# Substitutions in a nanobody against a SUEL-type lectin domain

The surface covered by this nanobody lay on the SUEL-type lectin domain-containing protein of Nothobranchius. It consisted of strands bearing exposed tyrosine and phenylalanine rings, bordered by loops and a helical stretch. All structures and effects on binding described here were inferred by computation, and none was measured.

Target sequence: MASGLLFLLLLGIGGNMFSEAVSPIDHLIVCEDSMAELKCPQDQGIHVYYAVYGRHDTTTCSFGRPPSQLQNVTCFSFTKLITKNCNGKYNCRITASNSEFGDPCVGTYKYLDVAYSCMYPL

Starting nanobody sequence: EVQLVESGGGLVQPGGSLTLSCAASGFTISSSNMAWYRQAPGKKRELVAGVTIFGKTGYMDSVKGRFTISRDNAKNSVYLQMNSLRAEDTAVYYCAAEDVDDPDLDYWGQGTLVTVSS

The two are predicted to dock like this:
């Protein structure tokens, strides 16, 4: 089967070599001003499924924070910054900060919520 | 041709309910993060609800507990159940898709109008 890797993208072909195995999904929560590190084995690349910077609940990254910093949960947006900076790399570091992502809600303690996996190169 | 087509908008009294539907064609939503946005007259477009490729959902604060986003990959559709509607929910609602495999591809629907008026 000369095109076994082509099966990995969209559709499995029943009974043939299967698509590229899907690696476990890593879920990463990084509180504001902490370093986000996405990491794969050196022979694999990062593939981001989503990234959200902001706050969409009152309990994540809440320890020691006054309630006034946790109340605004409309600070929910998708960001492509992690995808654009990290996809295809085996290691990627970015600070979960307003300077990297913009500040969608001043006065709210924010976090970065990322889902990614490690994938073999095509 | 890729399309997202919203339906289910209309006029409703405060406290009422509507279900918005978003039907995708030309691509499968199974590879996309999906969202509903809304834009009231004279306001910036705002994210209302999102559902990731893995089914994780999020909502803006003012709709949490009243609105429910869902996806049905088999029907290639996304829904927004809107309960306990308020005048401030009046807006054009847009379905949007973010392709996970090509993050430069965002798709938008044309919008459906929801009017909440006593």
């Amino acid at each position: 089967m000369a095109s076994g890797l082509l099966f990995l993208l969209l559709l499995g072909i029943g009974g043939n070599m299967f698509s590229e195995a899907v690696s476990p999904i890593d879920h990463l929560i990084v509180c504001e001003d902490s370093m986000a590190e996405l990491k794969c084995p050196q022979d694999q690349g990062i593939h981001v499924y989503y990234a959200v910077y902001g706050r969409h609940d009152t309990t994540t990254c809440s320890f020691g924070r006054p309630p006034s910093q946790l109340q605004n949960v409309t600070c929910f947006s998708f960001t492509k910054l992690i995808t654009k900076n990290c996809n295809g790399k085996y290691n990627c570091r970015i600070t979960a900060s307003n300077s990297e992502f913009g500040d969608p809600c001043v006065g709210t303690y924010k976090y970065l919520d990322v889902a990614y996996s490690c994938m073999y190169p095509l | 041709e890729v399309q997202l087509v919203e339906s289910g908008g209309g006029l409703v009294q405060p406290g009422g309910s509507l279900t918005l539907s978003c039907a995708a064609s030309g691509f499968t939503i199974s590879s996309s993060n999906m969202a509903w946005y809304r834009q009231a007259p004279g306001k910036k477009r705002e994210l209302v609800a999102g559902v990731t490729i893995f089914g994780k959902t999020g909502y803006m604060d003012s709709v949490k507990g009243r609105f429910t986003i869902s996806r049905d990959n088999a029907k290639n559709s996304v829904y927004l159940q809107m309960n306990s509607l308020r005048a401030e929910d009046t807006a054009v609602y847009y379905c949007a898709a973010e392709d996970v495999d090509d993050p430069d591809l965002d798709y938008w629907g044309q919008g459906t109008l929801v009017t909440v008026s006593s």

Residues are numbered sequentially along each chain, without an antibody numbering scheme. In the starting model, the binder's second complementarity-determining region (CDR2) lay against target Tyr49, Tyr50 and Phe78. Asn33 of CDR1 hydrogen-bonded to the backbone of target Tyr49, while CDR3 formed salt bridges with target Lys80 and Lys84. Each step altered the best design so far and was judged against it.

## Step 1: p.Lys56Leu

The p.Lys56Leu mutant was predicted to bind far more tightly than the starting design. In CDR2, Lys56 had rested on target Tyr50 and formed a salt bridge with target Asp113. Leucine gave up that bridge, kept Tyr50 and added target His56 and Phe76. Elsewhere, binder Tyr59 met target Thr74, and binder Asp61 and Lys64 hydrogen-bonded to target Asn72. A branched hydrocarbon probably suited these aromatic surroundings better than a charge did. Leu56 was carried forward.

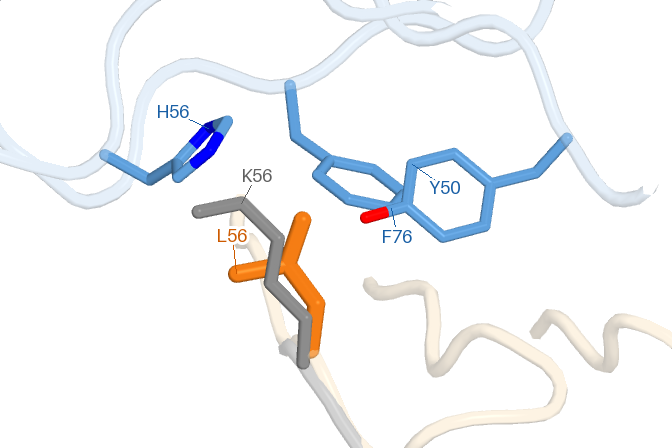
The p.Lys56Leu site with target Tyr50, His56 and Phe76, with the old binder laid onto the new pose (old side chain gray, new orange, target residues blue). Each close-up shows one of several predicted models, with close polar atoms joined by dashes; a bond that most other predictions lack is treated as absent in the text.

## Step 2: p.Ile53Val

When p.Ile53Val was put into the binder, predicted affinity fell. Ile53 of CDR2 had grazed target Tyr49 and Tyr50, whereas the shorter valine reached only Tyr49. Even this light contact seemed to matter, and isoleucine stayed.

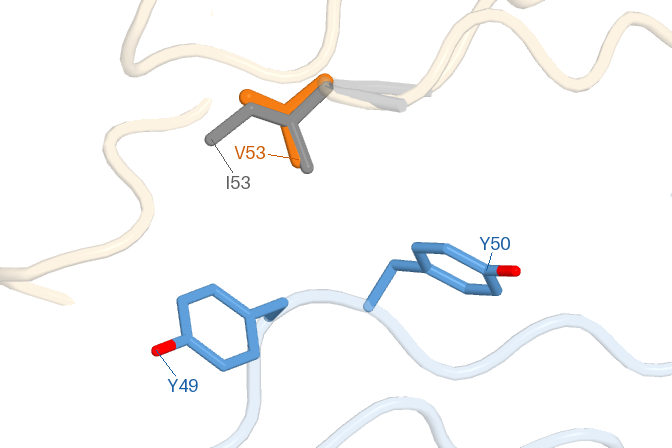
The p.Ile53Val site with target Tyr49 and Tyr50.

## Step 3: p.Ser30Arg

Against the target, the p.Ser30Arg variant was predicted to perform on par with the best design so far. Neither side chain at this CDR1 position made lasting contact with the target, which may explain the tolerance. Binder Thr52 lost target Phe76 at no evident cost. The substitution was not kept.

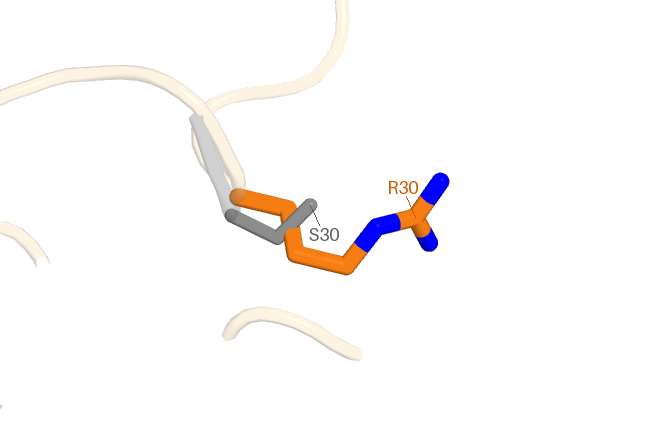
The p.Ser30Arg site, with no target residue near enough to be drawn.

## Step 4: p.Ala35Trp

The binder with p.Ala35Trp was a far weaker predicted hit than the best design so far. Both residues at this CDR1 position touched target Phe78. With tryptophan, however, binder Asn33 lost that ring, and binder Thr52 and Leu56 lost target Phe76. The bulky indole probably pushed apart surfaces that alanine had allowed to meet.

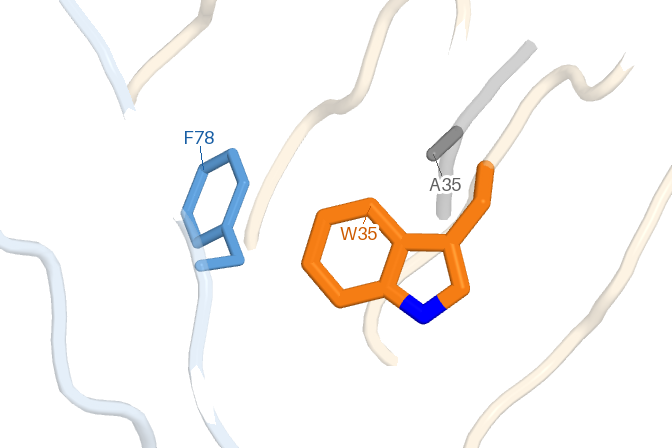
The p.Ala35Trp site with target Phe78.

## Step 5: p.Gly50Met

According to the model, p.Gly50Met likely diminished binding greatly. Gly50 of CDR2 had skimmed target Phe76 and Phe78. Methionine pressed against Phe78, but binder Ala35 lost that ring, binder Thr52 lost Phe76, and the backbone hydrogen bond between binder Tyr59 and target Thr74 disappeared. A new salt bridge from binder Glu98 to target Lys80 did not compensate. Glycine apparently left room that the target's rings needed.

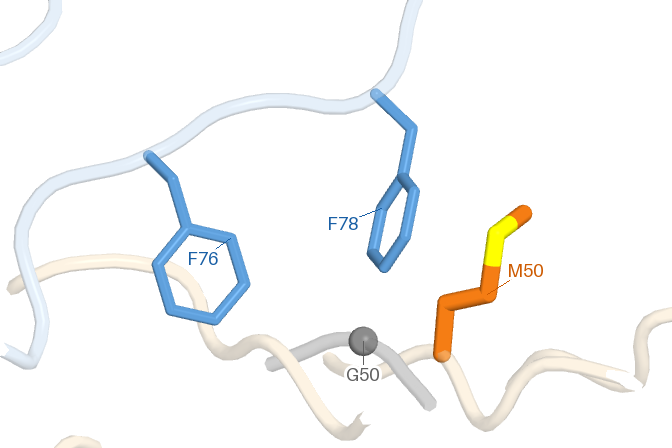
The p.Gly50Met site with target Phe76 and Phe78.

## Step 6: p.Ile53Asp

The p.Ile53Asp mutant was expected to bind far less tightly than the best design so far. It could not be placed reliably on the target, so its contacts were unknown. A carboxylate, which is costly to strip of water, was plausibly a poor replacement for hydrocarbon beside target Tyr49 and Tyr50.

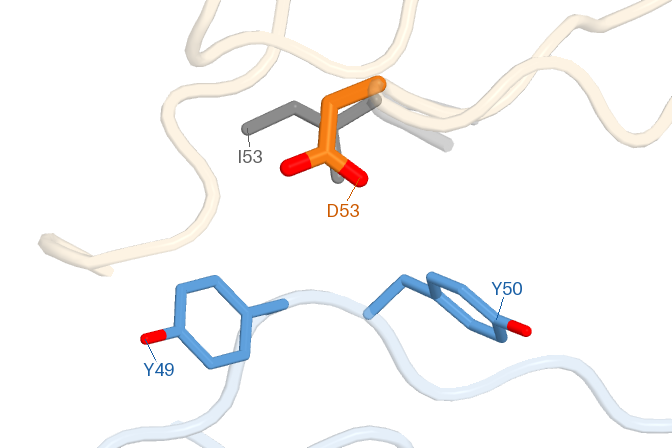
The p.Ile53Asp variant laid onto the earlier design's pose, with target Tyr49 and Tyr50.

## Step 7: p.Ser31Thr + p.Ile53Val

With p.Ser31Thr + p.Ile53Val in the binder, computed affinity fell. CDR1 position 31 had no persistent target contact before or after, and binder Val53 again fell short of target Tyr50. Binder Ala35, Thr52 and Val100 also lost target Phe78, Phe76 and His47, respectively. The outcome resembled that of valine alone, with no sign of rescue by threonine.

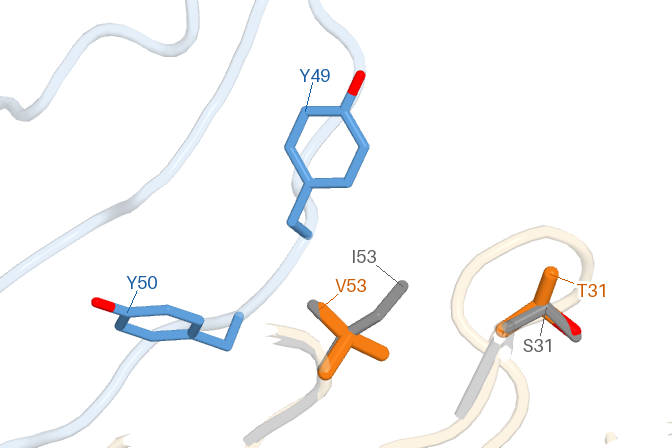
The p.Ser31Thr + p.Ile53Val sites with target Tyr49 and Tyr50.

## Step 8: p.Thr52Met

The p.Thr52Met variant performed worse in the model than the best design so far. Thr52 of CDR2 had nestled among target Tyr50, Phe76 and Phe78. Methionine exchanged Phe76 for target Val52, which binder Leu56 now also touched, while binder Asn33 lost Phe78. The compact threonine seemed to fit this aromatic cluster better than a long, flexible chain.

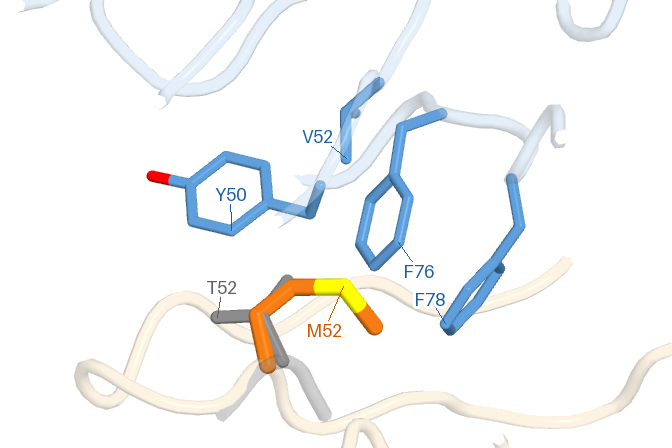
The p.Thr52Met site with target Tyr50, Val52, Phe76 and Phe78.

## Step 9: p.Ile53Leu

The binder with p.Ile53Leu was predicted to be a hit comparable to the best design so far. Leucine settled against target Tyr49, where isoleucine had brushed both that ring and target Tyr50. Taken with valine and aspartate, this suggested that size and hydrophobicity mattered more here than branching. Isoleucine was retained.

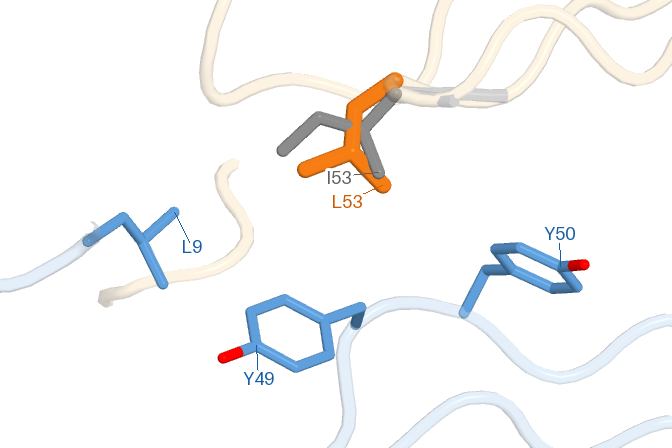
The p.Ile53Leu site with target Leu9, Tyr49 and Tyr50.

## Step 10: p.Ala35Ile + p.Val51Phe

By the model's account, p.Ala35Ile + p.Val51Phe likely weakened binding. Position 35 in CDR1 still leaned on target Phe78, position 51 in CDR2 still only grazed it, and binder Phe54 gained target Ala115. These contacts did not explain the decline. Crowding was possible, but neither enlargement could be blamed separately.

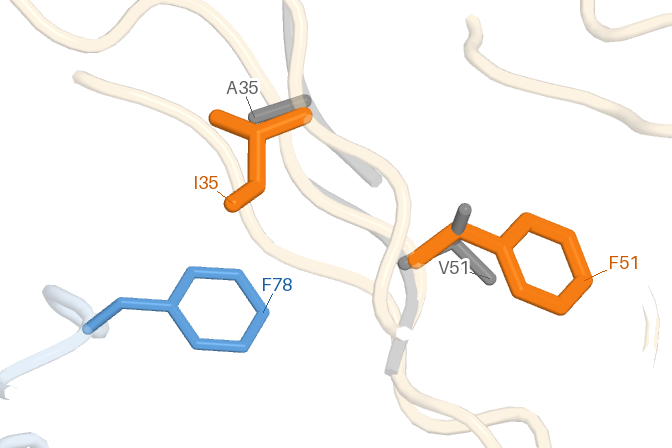
The p.Ala35Ile + p.Val51Phe sites with target Phe78.

## Step 11: p.Met34Leu + p.Tyr59Phe

The p.Met34Leu + p.Tyr59Phe mutant was predicted to bind more tightly than the best design so far. CDR1 position 34 remained in marginal contact with target Phe78. In CDR2, Phe59, which lacks tyrosine's hydroxyl, kept the backbone hydrogen bond to target Thr74 but no longer packed against it. In the binder's framework, Leu47 gained target Ser77, and Lys64 lost its hydrogen bond to target Asn72. This edge of the interface may have settled differently, although the step could not divide the credit. Both substitutions were carried forward.

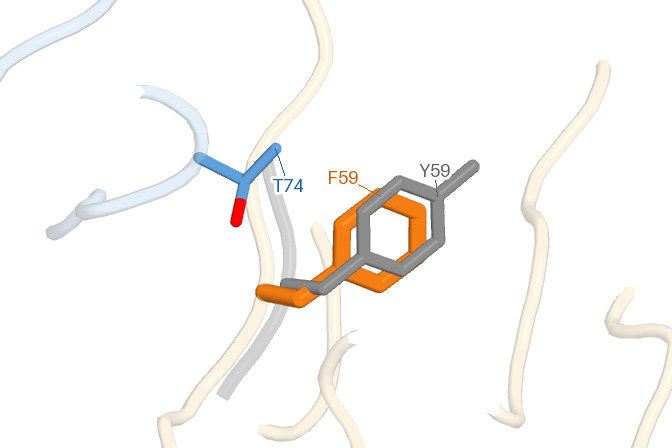
The p.Tyr59Phe site with target Thr74.

## Step 12: p.Leu34Trp + p.Val100Tyr

When p.Leu34Trp + p.Val100Tyr was introduced, predicted affinity fell steeply. Binder Trp34 still only skimmed target Phe78, while Tyr100 in CDR3 kept target Tyr49 and added target His47. Other contacts appeared, including binder Phe54 with target Ala115, but binder Ala35 and Leu47 lost target Phe78 and Ser77. Position 34 usually faces a nanobody's core, so tryptophan may have strained the fold, though its effect was not isolated.

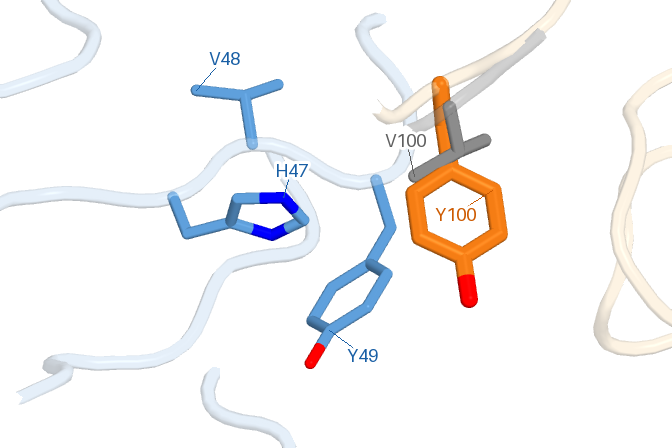
The p.Val100Tyr site with target His47, Val48 and Tyr49.

## Step 13: p.Phe54Val + p.Gly58Arg

Against the target, the p.Phe54Val + p.Gly58Arg variant was predicted to perform far worse than the best design so far. In CDR2, Phe54 had covered target Ile25, Tyr49 and Tyr50, and Gly58 had lain close to target Thr74 and Phe76. No dependable arrangement emerged for the variant. Loss of the ring, crowding by arginine or both could have been responsible.

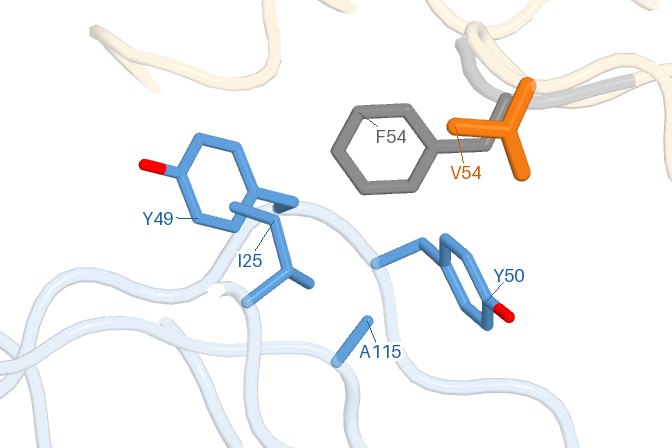
The p.Phe54Val site laid onto the earlier design's pose, with target Ile25, Tyr49, Tyr50 and Ala115.

## Step 14: p.Phe54Arg + p.Gly58Val

The binder with p.Phe54Arg + p.Gly58Val was a far weaker computed hit than the best design so far. Its placement was also uncertain. Arginine put a charge where phenylalanine had met a largely nonpolar patch, and valine added bulk and stiffness in place of glycine. Either change might have unseated CDR2.

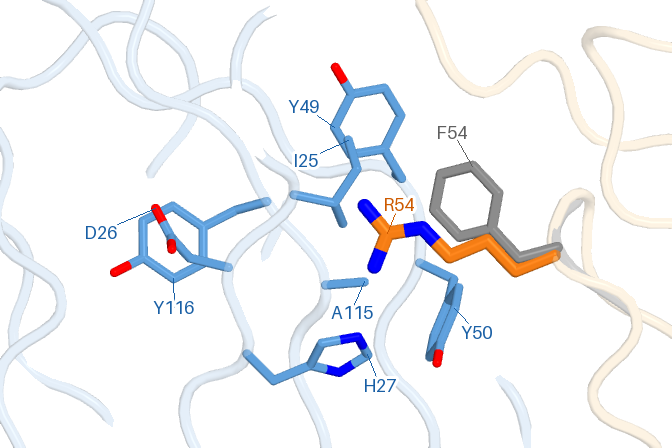
The p.Phe54Arg site laid onto the earlier design's pose, with target residues including Ile25, Tyr49 and Tyr50.

## Step 15: p.Thr57Ala + p.Asp101Asn

According to the model, p.Thr57Ala + p.Asp101Asn likely had little effect on binding. Before and after, CDR2 position 57 merely brushed target Phe76, as CDR3 position 101 did target His47. Both side chains appeared peripheral, and neither substitution was adopted.

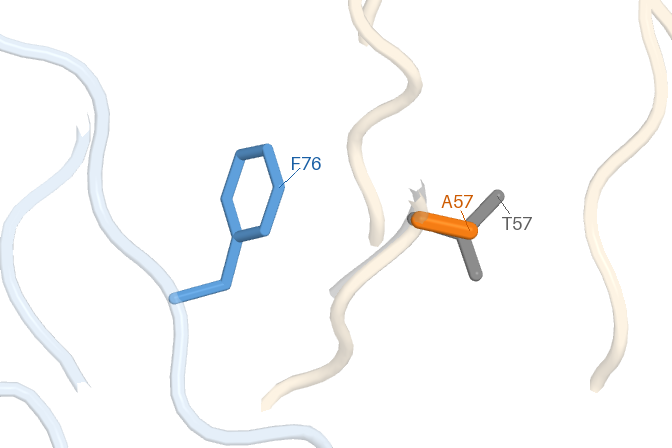
The p.Thr57Ala site in the double variant, with target Phe76.

## Step 16: p.Thr57Ala

The p.Thr57Ala mutant was expected to bind much as the best design so far did. Alanine preserved the glancing contact with target Phe76, so threonine's hydroxyl seemed dispensable. This also argued against opposing effects having cancelled in the previous step. Thr57 remained in the binder.

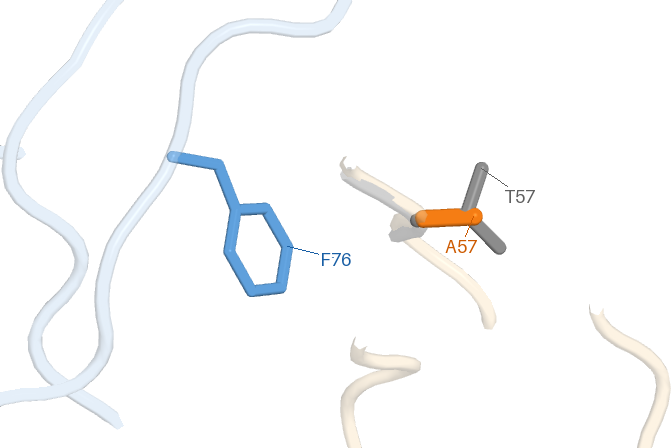
The p.Thr57Ala site with target Phe76.

## Step 17: p.Thr57Ala + p.Phe59Tyr

With p.Thr57Ala + p.Phe59Tyr in the binder, modelled affinity fell. Binder Ala57 still grazed target Phe76. Binder Tyr59 again packed against target Thr74, binder Lys64 regained its hydrogen bond to target Asn72, and binder Leu47 lost target Ser77. Because p.Thr57Ala alone had been neutral, the restored hydroxyl was the probable cause, and Phe59 was kept.

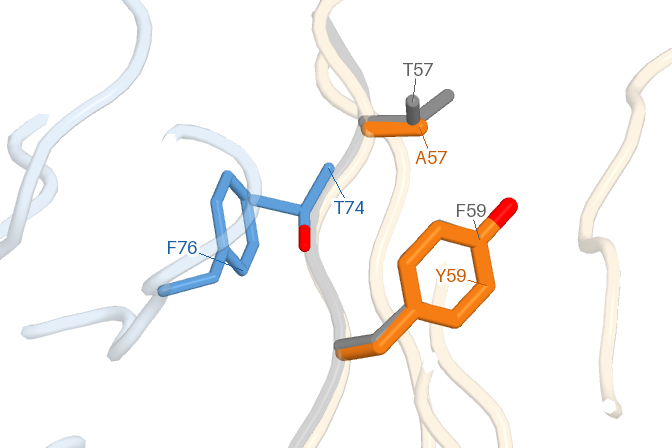
The p.Thr57Ala + p.Phe59Tyr sites with target Thr74 and Phe76.

## Step 18: p.Phe54Met + p.Gly58Ser

The p.Phe54Met + p.Gly58Ser variant was predicted to perform far worse than the best design so far. Binder Met54 held target Ile25 and Tyr50 but lost Tyr49. Binder Ser58 hydrogen-bonded to the backbone of target Thr74 and Phe76, and binder Asp104 formed a salt bridge with target Lys84. Meanwhile, binder Ala35, Leu47 and Lys64 parted from target Phe78, Ser77 and Asn72, respectively. The polar gains apparently failed to repay the lost packing, though the two substitutions could not be separated.

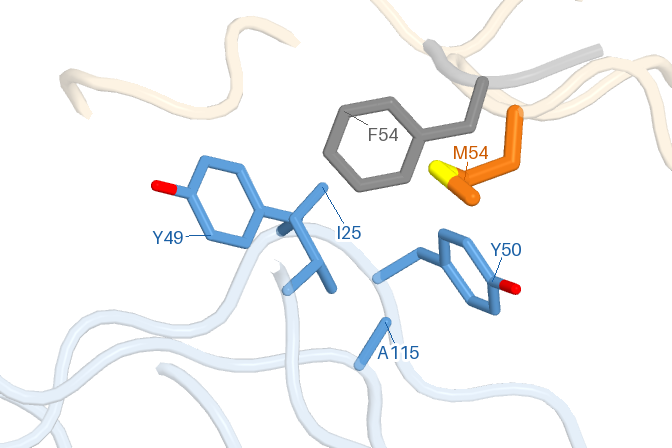
The p.Phe54Met site with target Ile25, Tyr49, Tyr50 and Ala115.

## Step 19: p.Leu56Ser

The binder with p.Leu56Ser was a far weaker predicted hit than the best design so far, and it yielded no trustworthy model of the complex. Small, polar serine presumably could not fill the space that leucine had occupied among target Tyr50, His56 and Phe76. The benefit of leucine therefore seemed to involve nonpolar packing, beyond the removal of lysine's charge.

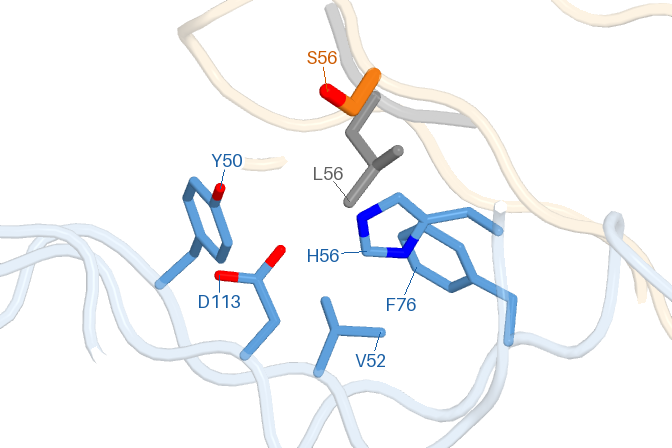
The p.Leu56Ser variant laid onto the earlier design's pose, with target Tyr50, Val52, His56, Phe76 and Asp113.

## The resulting design

The best design overall carried p.Met34Leu + p.Lys56Leu + p.Tyr59Phe. It was predicted to bind far better than the starting nanobody, although its interface was modelled with only moderate confidence.

Final sequence: EVQLVESGGGLVQPGGSLTLSCAASGFTISSSNLAWYRQAPGKKRELVAGVTIFGLTGFMDSVKGRFTISRDNAKNSVYLQMNSLRAEDTAVYYCAAEDVDDPDLDYWGQGTLVTVSS

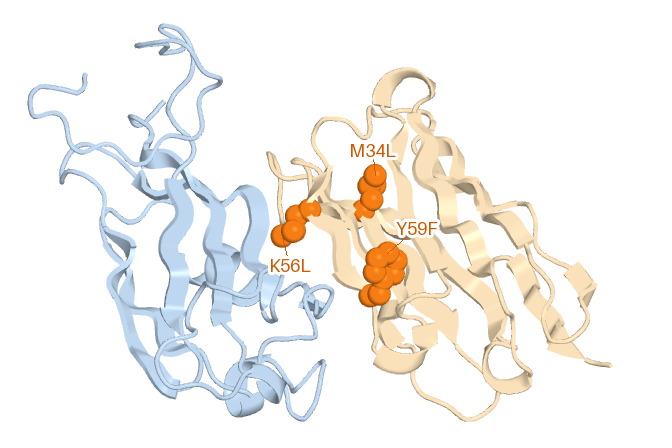
The whole final complex, with the target pale blue, the binder pale orange and the side chains that differ from the start as orange spheres.

## What the predictions favored

The predictions favored a close, mostly nonpolar fit of CDR2 over target Tyr49, Tyr50, Phe76 and Phe78. In the binder, this meant leucine at 56, compact threonine at 52, isoleucine or leucine at 53, and phenylalanine over tyrosine at 59. Binder Phe54 and Gly58 were best left in place, although they were only ever changed together, and the contribution of Leu34 remained unresolved.

Polar contacts surrounded this center in the final model. Binder Asn33, Phe59 and Asp61 hydrogen-bonded to target Tyr49, Thr74 and Asn72, respectively, while binder Pro103 and Asp106 held target Lys80. Their individual worth was not tested. Binder positions 30, 57 and 101 tolerated the substitutions tried.

The predictions disfavored a shorter or acidic side chain at binder position 53, a charged or small polar one at 56, and added bulk at Ala35 or Gly50, where small residues appeared to leave room for target Phe78. New contacts brought no predicted benefit when they came at the expense of the fit around the target's aromatic rings.